# Shaping an antibody against lipoyl synthase

The starting design is an antibody Fv, a pair of heavy-chain and light-chain variable domains, set against a loop-rich face of lipoyl synthase from Pseudomonadota. The target sequence may cover just one domain of the enzyme.

Target: MVADLLQKFKQMMPHIPTKSGLMLGLGETDEEVIEVMKRMREHDIDMLTLGQYLQPSRSHLPVQRFVHPDTFAWFAEEGYKMGFKNVASGPLVRSSYHADEQAKLVKAELMSS

Starting design: VH: QVQLQESGPGLVKPSETLSLTCTVSGFLDPDNLYHWVRQAPGKGLEWLGVIDVDGGKYYNTPFTSRLTISVDTSKNQFSLKLSSVTAADTAVYYCARSEDEAFDHWGQGTLVTVSS VL: EIVLTQSPDFQSVTPKEKVTITCRASQSVLSLLHWYQQKPDQSPKLLIKHASTLQSGIPSRFSGSGSGTDFTLTINSLEAEDAATYYCQQTFSLPVTFGQGTKLEIK

The predicted pose of the binder on its target:
């Protein structure tokens, strides 16, 4: 999961971006989210959004969990400790990052295993 | 200035489906979320649900069996369908956009009356 | 689901006086609480986001404060045009919820 998320992130952003986002609730653990955030800082990403994956249709990956609002708040606290300059974290947070593209990569990984 | 405009029939018969469309000026912004809110006459605001530009959606609990929210980014529109309506569904229906979580832009609202 | 309880439900106030409206959440919403003004036959209008951030174009007599469970909207010198119903809203947790509203009337 962590390695797959990092690989997807690099594939989508061939240049190191200053802003990036993740959609949560696709089967990752809180520890895996923290590890990905550390890797993002290692690649000089300064601005982070963390949002809740919401299913567009039955043909898309199901929601594996609804991340608790307190957990989103904790991710923001941890992100500021890691040196992110701005962290937006919550169920109603979105960015230009495409949740559908992330879900397709996760689905392809599940199908290949 | 982004503007939102509700459209649809103002009168719906009981047991039928209420259908509304919100047209957003410019484009549907991936950084934003799009909401439906209603207000029964003389009552407070009731949140119905939300949709993102990818079609991801979440409905308020009382409406999960009757509500469908959809989005058409090519037309800059998102829509509401509420099935099996009763007089209790008579309300002014608003569409709204959220930015930084707050609902910063609202449509003018459209009254939908459920009556035989 | 998070319930927002406003107080008072209704208040009749003399112009130029200070008005305080409270909103209490059934559990902490941190600072993800927003205030709206709704005049008769109009759409809600965002006044304050994130508990205390005054929106562009809103008169400086409006202010918000609080965090966690207890929030306050203050109008320091009430004007006649401030007669309206005021709603708090939380966006910390789904579903989004609104308070029941506080109607202000000018004497």
């Amino acid at each position: 999961m962590v390695a797959d998320l990092l690989q997807k992130f690099k594939q989508m952003m061939p240049h190191i971006p200053t802003k990036s986002g993740l959609m949560l609730g696709l089967g990752e653990t809180d520890e895996e989210v923290i590890e990905v955030m550390k890797r993002m800082r290692e690649h000089d990403i300064d601005m982070l959004t963390l949002g809740q994956y919401l299913q567009p249709s039955r043909s898309h990956l199901p929601v594996q969990r609804f991340v608790h609002p307190d957990t989103f708040a904790w991710f923001a606290e941890e992100g500021y400790k890691m040196g992110f300059k701005n962290v937006a974290s919550g169920p109603l947070v979105r960015s230009s990052y495409h949740a559908d593209e992330q879900a397709k990569l996760v689905k392809a990984e599940l199908m290949s295993s | 200035q982004v503007q939102l405009q509700e459209s649809g029939p103002g009168l719906v018969k009981p047991s039928e489906t209420l259908s509304l469309t919100c047209t957003v000026s410019g484009f549907l912004d991936p950084d934003n979320l799009y909401h439906w809110v209603r207000q029964a006459p003389g009552k407070g605001l009731e949140w119905l649900g939300v949709i993102d530009v990818d079609g991801g959606k979440y409905y308020n609990t009382p409406f999960t069996s009757r509500l469908t929210i959809s989005v058409d980014t090519s037309k800059n529109q998102f829509s509401l369908k509420l099935s099996s309506v009763t007089a209790a569904d008579t309300a002014v229906y608003y569409c709204a956009r959220s930015e930084d979580e707050a609902f910063d832009h609202w449509g003018q609202g459209t009254l939908v009356t459920v009556s035989s | 689901e998070i319930v927002l309880t406003q107080s008072p439900d209704f208040q009749s106030v003399t112009p130029k006086e200070k008005v305080t409206i409270t909103c209490r959440a059934s559990q902490s919403v941190l600072s993800l609480l927003h205030w709206y003004q709704q005049k008769p036959d109009q759409s809600p209008k965002l006044l304050i986001k994130h508990a205390s951030t005054l929106q562009s174009g809103i008169p400086s007599r409006f202010s918000g404060s609080g965090s966690g469970t207890d929030f306050t909207l203050t109008i320091n010198s009430l004007e006649a045009e401030d007669a309206a119903t005021y709603y708090c809203q939380q966006t910390f947790s789904l579903p989004v919820t609104f308070g029941q509203g506080t109607k202000l009337e000018i004497k």

Numbering runs sequentially along each chain, not by an antibody scheme. However plausible they look, all structures and binding outcomes here are computed, not measured.

Among the binding loops, or CDRs, heavy-chain Asp31 meets target Ser95 and Ser96, and heavy-chain Leu33 rests on target Leu92 and Arg94. Heavy-chain Asp52 forms a salt bridge with that arginine, heavy-chain Lys57 hydrogen-bonds to the backbone of target Pro56, and heavy-chain Tyr58 covers target Leu54 and Phe66. Light-chain Thr91 and Leu94 both touch target Leu92, the latter also reaching target Pro91, while light-chain Phe92 lies against target Pro69 and Asp70.

Each step mutates the incumbent, the best design so far.

## CDR-H3 and CDR-L1

Problem 1: Good or bad for binding: heavy-chain Glu101 to Gln with light-chain Leu32 to Gly?

Solution: Good, by prediction, and both mutations are kept. In CDR-H3, Glu101 only grazes target Leu92 and Val93, whereas Gln settles against that leucine. A neutral amide may be easier than a charge to place beside nonpolar side chains. Light-chain position 32, in CDR-L1, makes no steady contact either way, but the two effects cannot be separated.

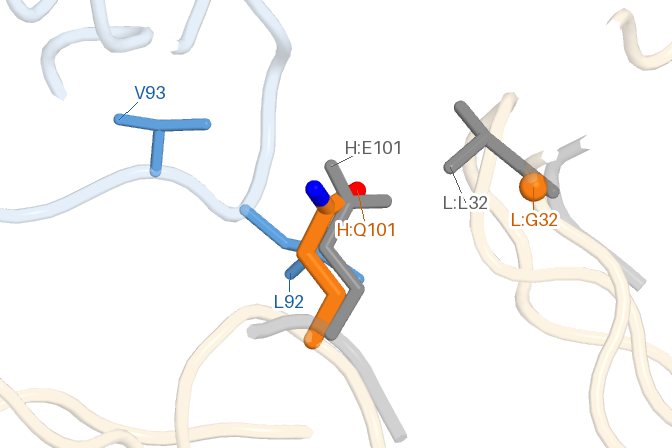
Heavy-chain Glu101 to Gln and light-chain Leu32 to Gly, with old side chains gray, new ones orange, and target Leu92 and Val93 blue. Here and below, any dashes link polar atoms that lie close in one sampled model; a bond that most other predictions lack is treated as absent in the text.

## Along CDR-H2

Problem 2: Is the heavy-chain Gly56 to Phe variant predicted to be the better binder?

Solution: No, it is predicted to be far worse. Gly56 lightly brushes target Leu54, Gln55 and Pro56, and with Phe the antibody has no reliable placement. The ring may simply lack room.

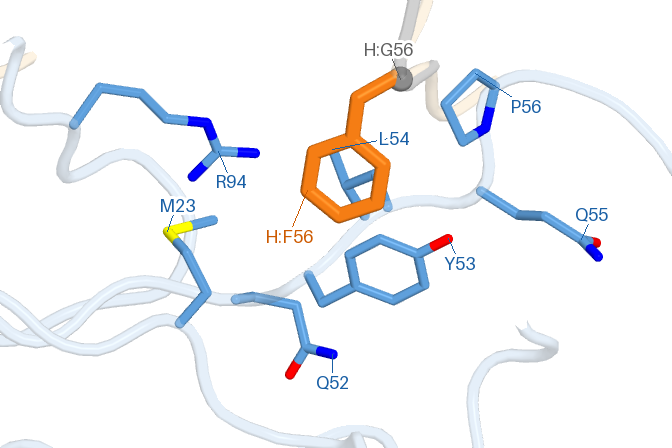
Heavy-chain Gly56 to Phe, laid onto the earlier design's pose near target Leu54, Gln55 and Pro56.

Problem 3: How would binding shift with heavy-chain Tyr58 to Thr and light-chain Leu30 to Asp?

Solution: It would likely weaken. Tyr58 spans target Leu54 and Phe66, while the shorter Thr reaches only the leucine. Light-chain position 30 skims target Ala73 before and after. The lost aromatic contact is a plausible cause, though the new charge may contribute.

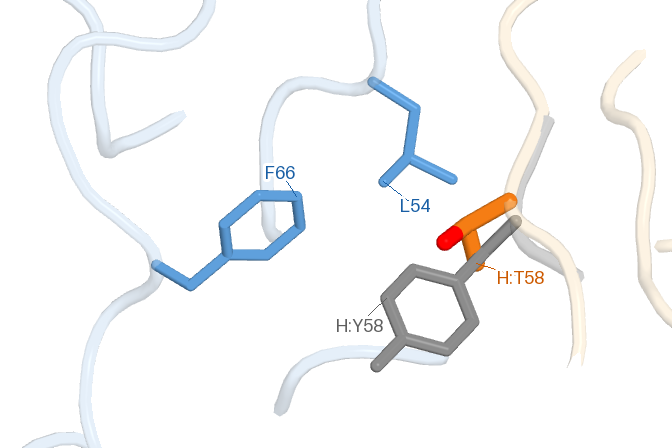
Heavy-chain Tyr58 to Thr, with target Leu54 and Phe66.

Problem 4: Is heavy-chain Asp52 to Met good or bad for binding?

Solution: Bad, as modelled. The salt bridge to target Arg94 gives way to packing against target Leu54 and Arg94, and the backbone of heavy-chain Pro30 gains a hydrogen bond to the arginine. These additions apparently cannot repay the loss of the charge pair.

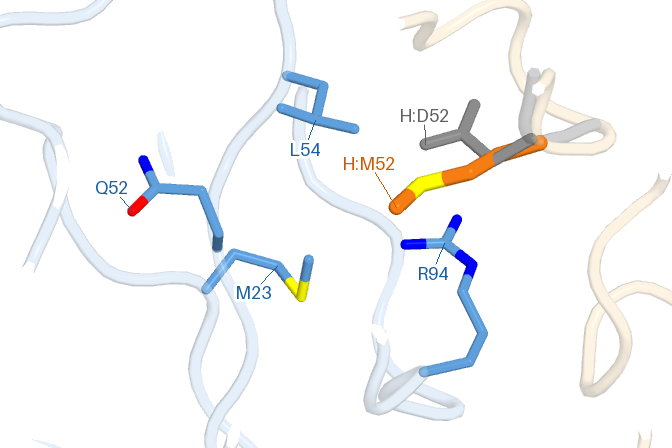
Heavy-chain Asp52 to Met, with target Leu54 and Arg94.

Problem 5: Does heavy-chain Gly56 to Asp give a better predicted binder?

Solution: No, a far worse one is predicted. Glycine's light touch on target Leu54, Gln55 and Pro56 gives way to an uncertain binding position. Asp is much smaller than Phe, so even modest bulk may be too much, or the loop may need backbone angles that favor glycine.

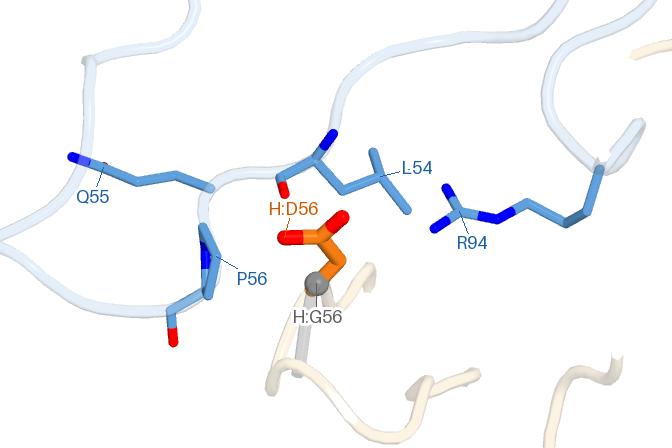
Heavy-chain Gly56 to Asp, with target Leu54, Gln55, Pro56 and Arg94.

## CDR-L3 and the heavy-chain loops

Problem 6: How would binding shift if the antibody took on light-chain Phe92 to Leu?

Solution: It would probably not shift, and the incumbent stays. Both side chains lean from CDR-L3 onto target Pro69, suggesting that this nonpolar contact does not require an aromatic ring.

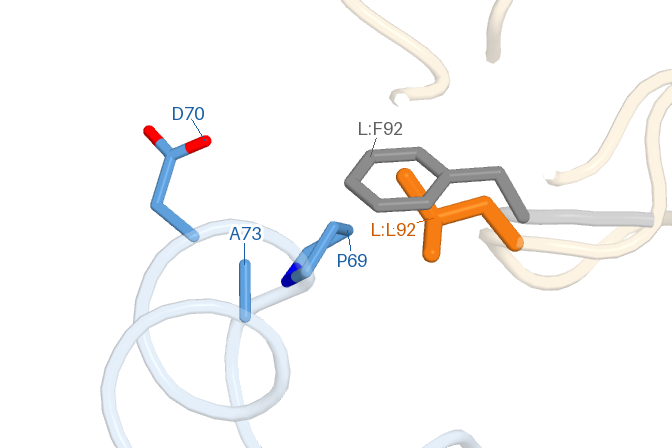
Light-chain Phe92 to Leu, with target Pro69, Asp70 and Ala73.

Problem 7: Good or bad for binding: heavy-chain Asp31 to Glu with light-chain Leu94 to Gln?

Solution: Bad, the prediction says. In the incumbent's CDR-H1, Asp31 only brushes target Arg94, Ser95 and Ser96. The longer Glu presses on both serines and forms a salt bridge with target Lys19. Heavy-chain Pro30 gains packing against target His98, and heavy-chain Asp54 hydrogen-bonds to that histidine and the backbone of target Ala99.

Light-chain Gln94 keeps leucine's contacts with target Pro91 and Leu92, so the contacts alone do not explain the decline. Placing a polar amide on that nonpolar patch may be costly, but neither mutation is tested alone.

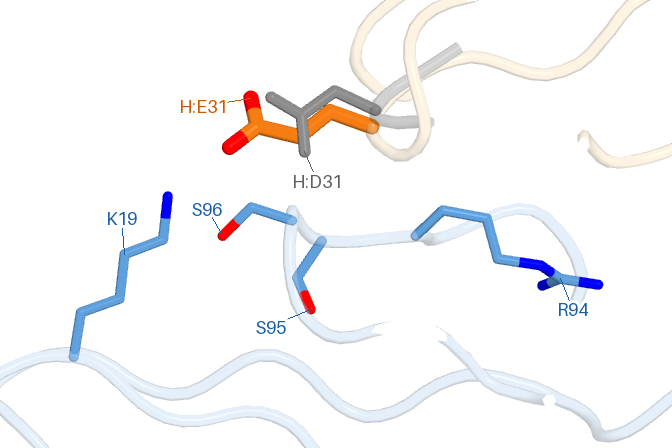
Heavy-chain Asp31 to Glu, with target Lys19, Arg94, Ser95 and Ser96.

Problem 8: Is the heavy-chain Gly56 to Tyr variant expected to bind better?

Solution: No, it is expected to bind far worse. Where glycine sits lightly beside target Leu54, Gln55 and Pro56, Tyr leaves the complex without a dependable arrangement. Its hydroxyl seemingly does nothing to help a ring fit.

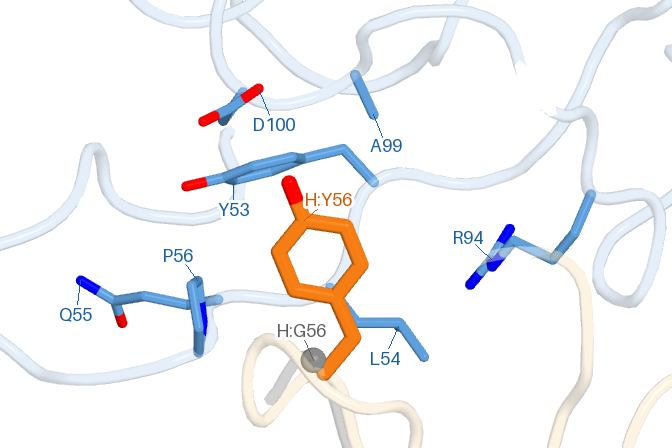
Heavy-chain Gly56 to Tyr, with target Leu54, Gln55, Pro56 and Arg94.

Problem 9: How would binding respond to light-chain Phe92 to Met?

Solution: It would probably strengthen, and Met joins the incumbent. Phe rests on target Pro69, while Met makes only glancing contact with target Pro69, Ser89 and Pro91. Firmer contacts appear elsewhere: heavy-chain His35 meets target Leu92, and light-chain Leu30 meets target Ala73. Flexible, unbranched Met may let the surfaces settle in a way that Phe and Leu do not.

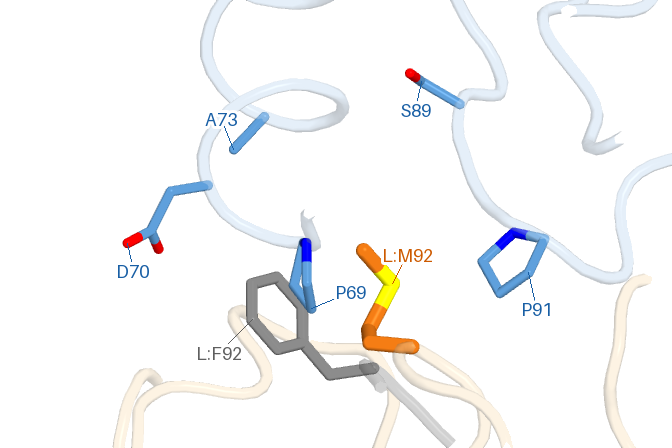
Light-chain Phe92 to Met, with target Pro69, Ala73, Ser89 and Pro91.

Problem 10: Are heavy-chain Gly55 to Tyr and light-chain Thr91 to Asp, together, good or bad for binding?

Solution: Very bad, by prediction. In CDR-H2, Gly55 grazes target Gln55 and Pro56, and Tyr makes fuller contact with the proline. In CDR-L3, however, Thr91 sits against target Leu92, whereas Asp hardly reaches target Pro91 and Leu92. Heavy-chain His35 also loses its hold on that leucine. A charge beside this hydrophobic residue is a likely problem, though replacing the glycine could hurt too.

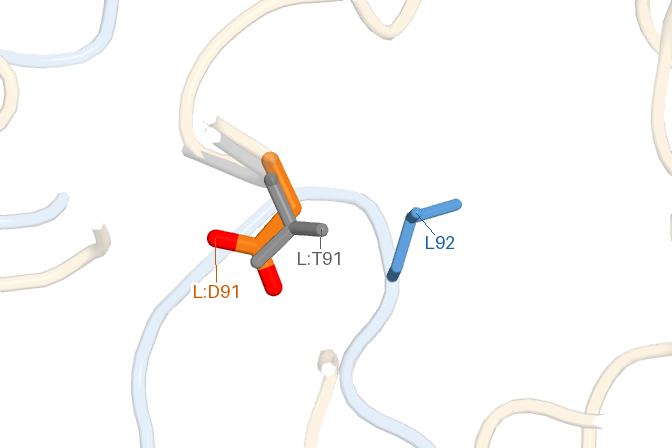
Light-chain Thr91 to Asp, with target Leu92.

## CDR-H2 and its partners across the interface

Problem 11: With light-chain Met92 now in place, is the heavy-chain Gly56 to Phe variant predicted to be the better binder?

Solution: No, it is again predicted to be far worse. Glycine still skirts target Leu54, Gln55 and Pro56, and Phe still yields no trustworthy placement. The light-chain change does not appear to relieve this constraint.

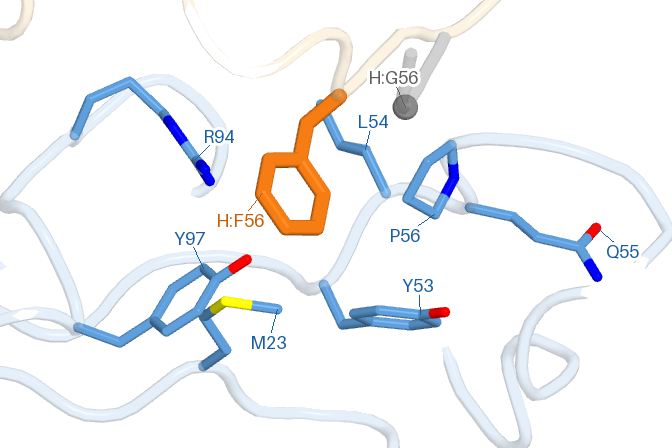
Heavy-chain Gly56 to Phe, with target Leu54, Gln55, Pro56 and Tyr97.

Problem 12: How would binding shift with heavy-chain Asp52 to Tyr and heavy-chain Lys57 to Ser?

Solution: It would likely weaken sharply. The incumbent uses Asp52 for the salt bridge to target Arg94 and Lys57 for a hydrogen bond to the backbone of target Pro56. The variant cannot be placed with confidence, so its contacts are unknown. Losing the charge pair fits step 4, but Tyr's bulk or the shorter Ser could add to the damage.

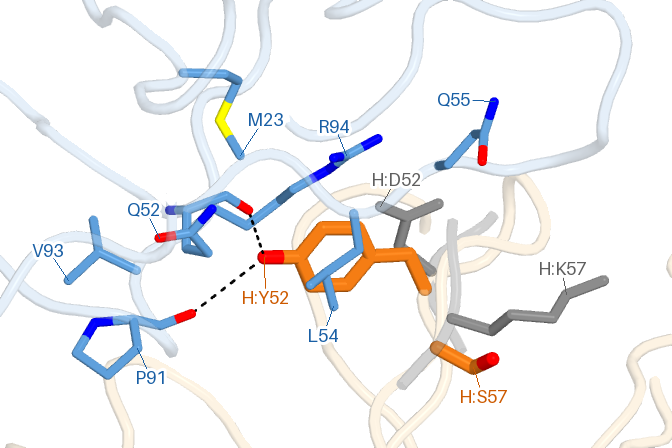
Heavy-chain Asp52 to Tyr and Lys57 to Ser, with target Leu54, Gln55 and Arg94.

Problem 13: Good or bad for binding: heavy-chain Tyr58 to Ala?

Solution: Bad, as computed. Like Thr in step 3, Ala keeps contact with target Leu54 but loses target Phe66. This time the mutation stands alone, strengthening the inference that the ring's reach matters.

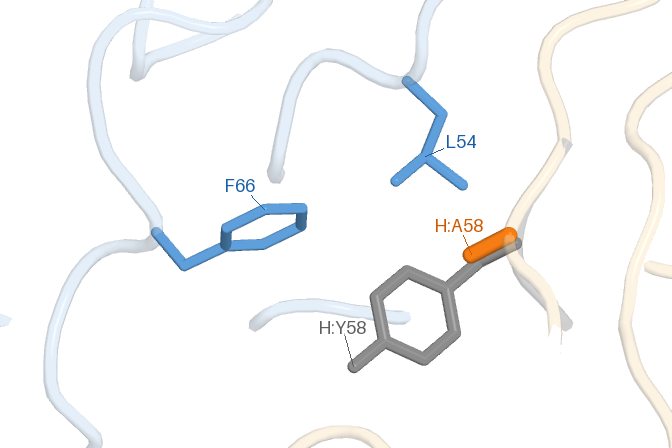
Heavy-chain Tyr58 to Ala, with target Leu54 and Phe66.

Problem 14: Is the heavy-chain Asp54 to Pro variant predicted to bind better?

Solution: Yes, it is predicted to, and it becomes the incumbent. Asp54 scarcely touches target Pro56, whereas Pro lies against target His98. Proline offers the histidine a compact nonpolar surface and may also steady CDR-H2 by restricting its backbone.

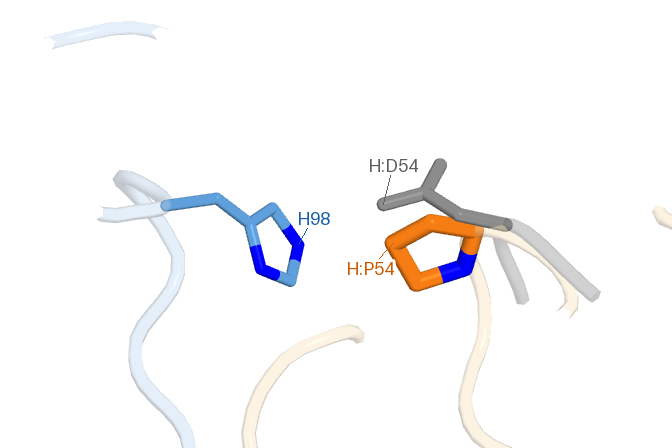
Heavy-chain Asp54 to Pro, with target His98.

Problem 15: How would binding change with heavy-chain Tyr58 to Ser and heavy-chain Gln101 to His?

Solution: It would likely weaken. Ser58 holds target Leu54 but gives up target Phe66. Gln101 contacts target Leu92 and Val93, while His lies along target Gly90, Pro91 and Leu92 and hydrogen-bonds to the leucine's backbone. Light-chain Leu30 gains contact with target Pro69, and heavy-chain Asp31 loses its packing against target Ser95. The decline matches the other Tyr58 replacements, so the effect of His101 itself remains open.

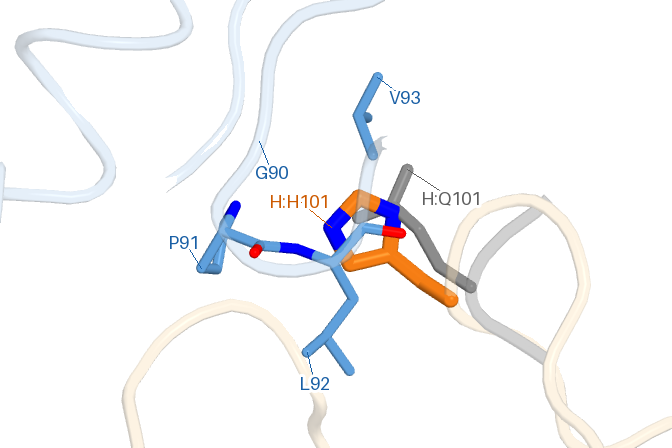
Heavy-chain Gln101 to His, with target Gly90, Pro91, Leu92 and Val93.

Problem 16: Good or bad for binding: heavy-chain Lys57 to Pro with light-chain Met92 to Phe?

Solution: Neither, by prediction, so the incumbent stays. Lys57 hydrogen-bonds to the backbones of target Gln55 and Pro56, while Pro, which has no hydrogen-bond donor, merely brushes target Leu54 and Gln55. Light-chain position 92 rests on target Pro69 as either Met or Phe. Light-chain Ser93 gains contact with that proline, and heavy-chain Gln101 loses target Val93. The contacts do not clearly explain the tie, and the mutations may offset each other.

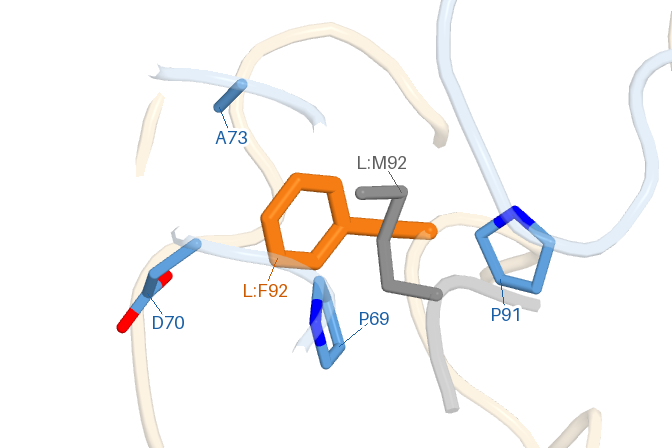
Light-chain Met92 to Phe, with target Pro69, Asp70, Ala73 and Pro91.

## What the target surface asks for

The best design is the incumbent from step 14, carrying heavy-chain Glu101 to Gln and Asp54 to Pro, plus light-chain Leu32 to Gly and Phe92 to Met. It is predicted to bind far better than the start, with moderate confidence in the modelled interface.

Final design: VH: QVQLQESGPGLVKPSETLSLTCTVSGFLDPDNLYHWVRQAPGKGLEWLGVIDVPGGKYYNTPFTSRLTISVDTSKNQFSLKLSSVTAADTAVYYCARSEDQAFDHWGQGTLVTVSS VL: EIVLTQSPDFQSVTPKEKVTITCRASQSVLSGLHWYQQKPDQSPKLLIKHASTLQSGIPSRFSGSGSGTDFTLTINSLEAEDAATYYCQQTMSLPVTFGQGTKLEIK

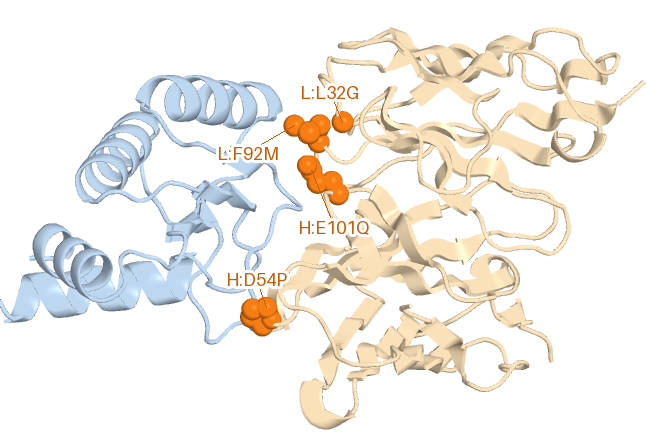
The whole final complex, with the target pale blue, the antibody pale orange, and side chains that differ from the start as orange spheres.

The predictions favor an uncharged surround for target Pro91, Leu92 and Val93, supplied by heavy-chain Leu33, His35 and Gln101 and light-chain Thr91 and Leu94. They favor an acid at heavy-chain position 52 to pair with target Arg94, and an aromatic ring at heavy-chain position 58 to span target Leu54 and Phe66.

Around those anchors, they favor compact heavy-chain Pro54 against target His98 and flexible light-chain Met92 near target Pro69, although Phe does about as well there when paired with heavy-chain Pro57. Heavy-chain Asp31 and Lys57 add hydrogen bonds, and light-chain Leu30 covers target Ala73.

They argue against trading away the salt bridge or shortening heavy-chain Tyr58 and, from paired mutations only, against light-chain Asp91 or Gln94. Most consistently, they favor leaving heavy-chain Gly56 alone, since every replacement tried there is predicted to bind far worse.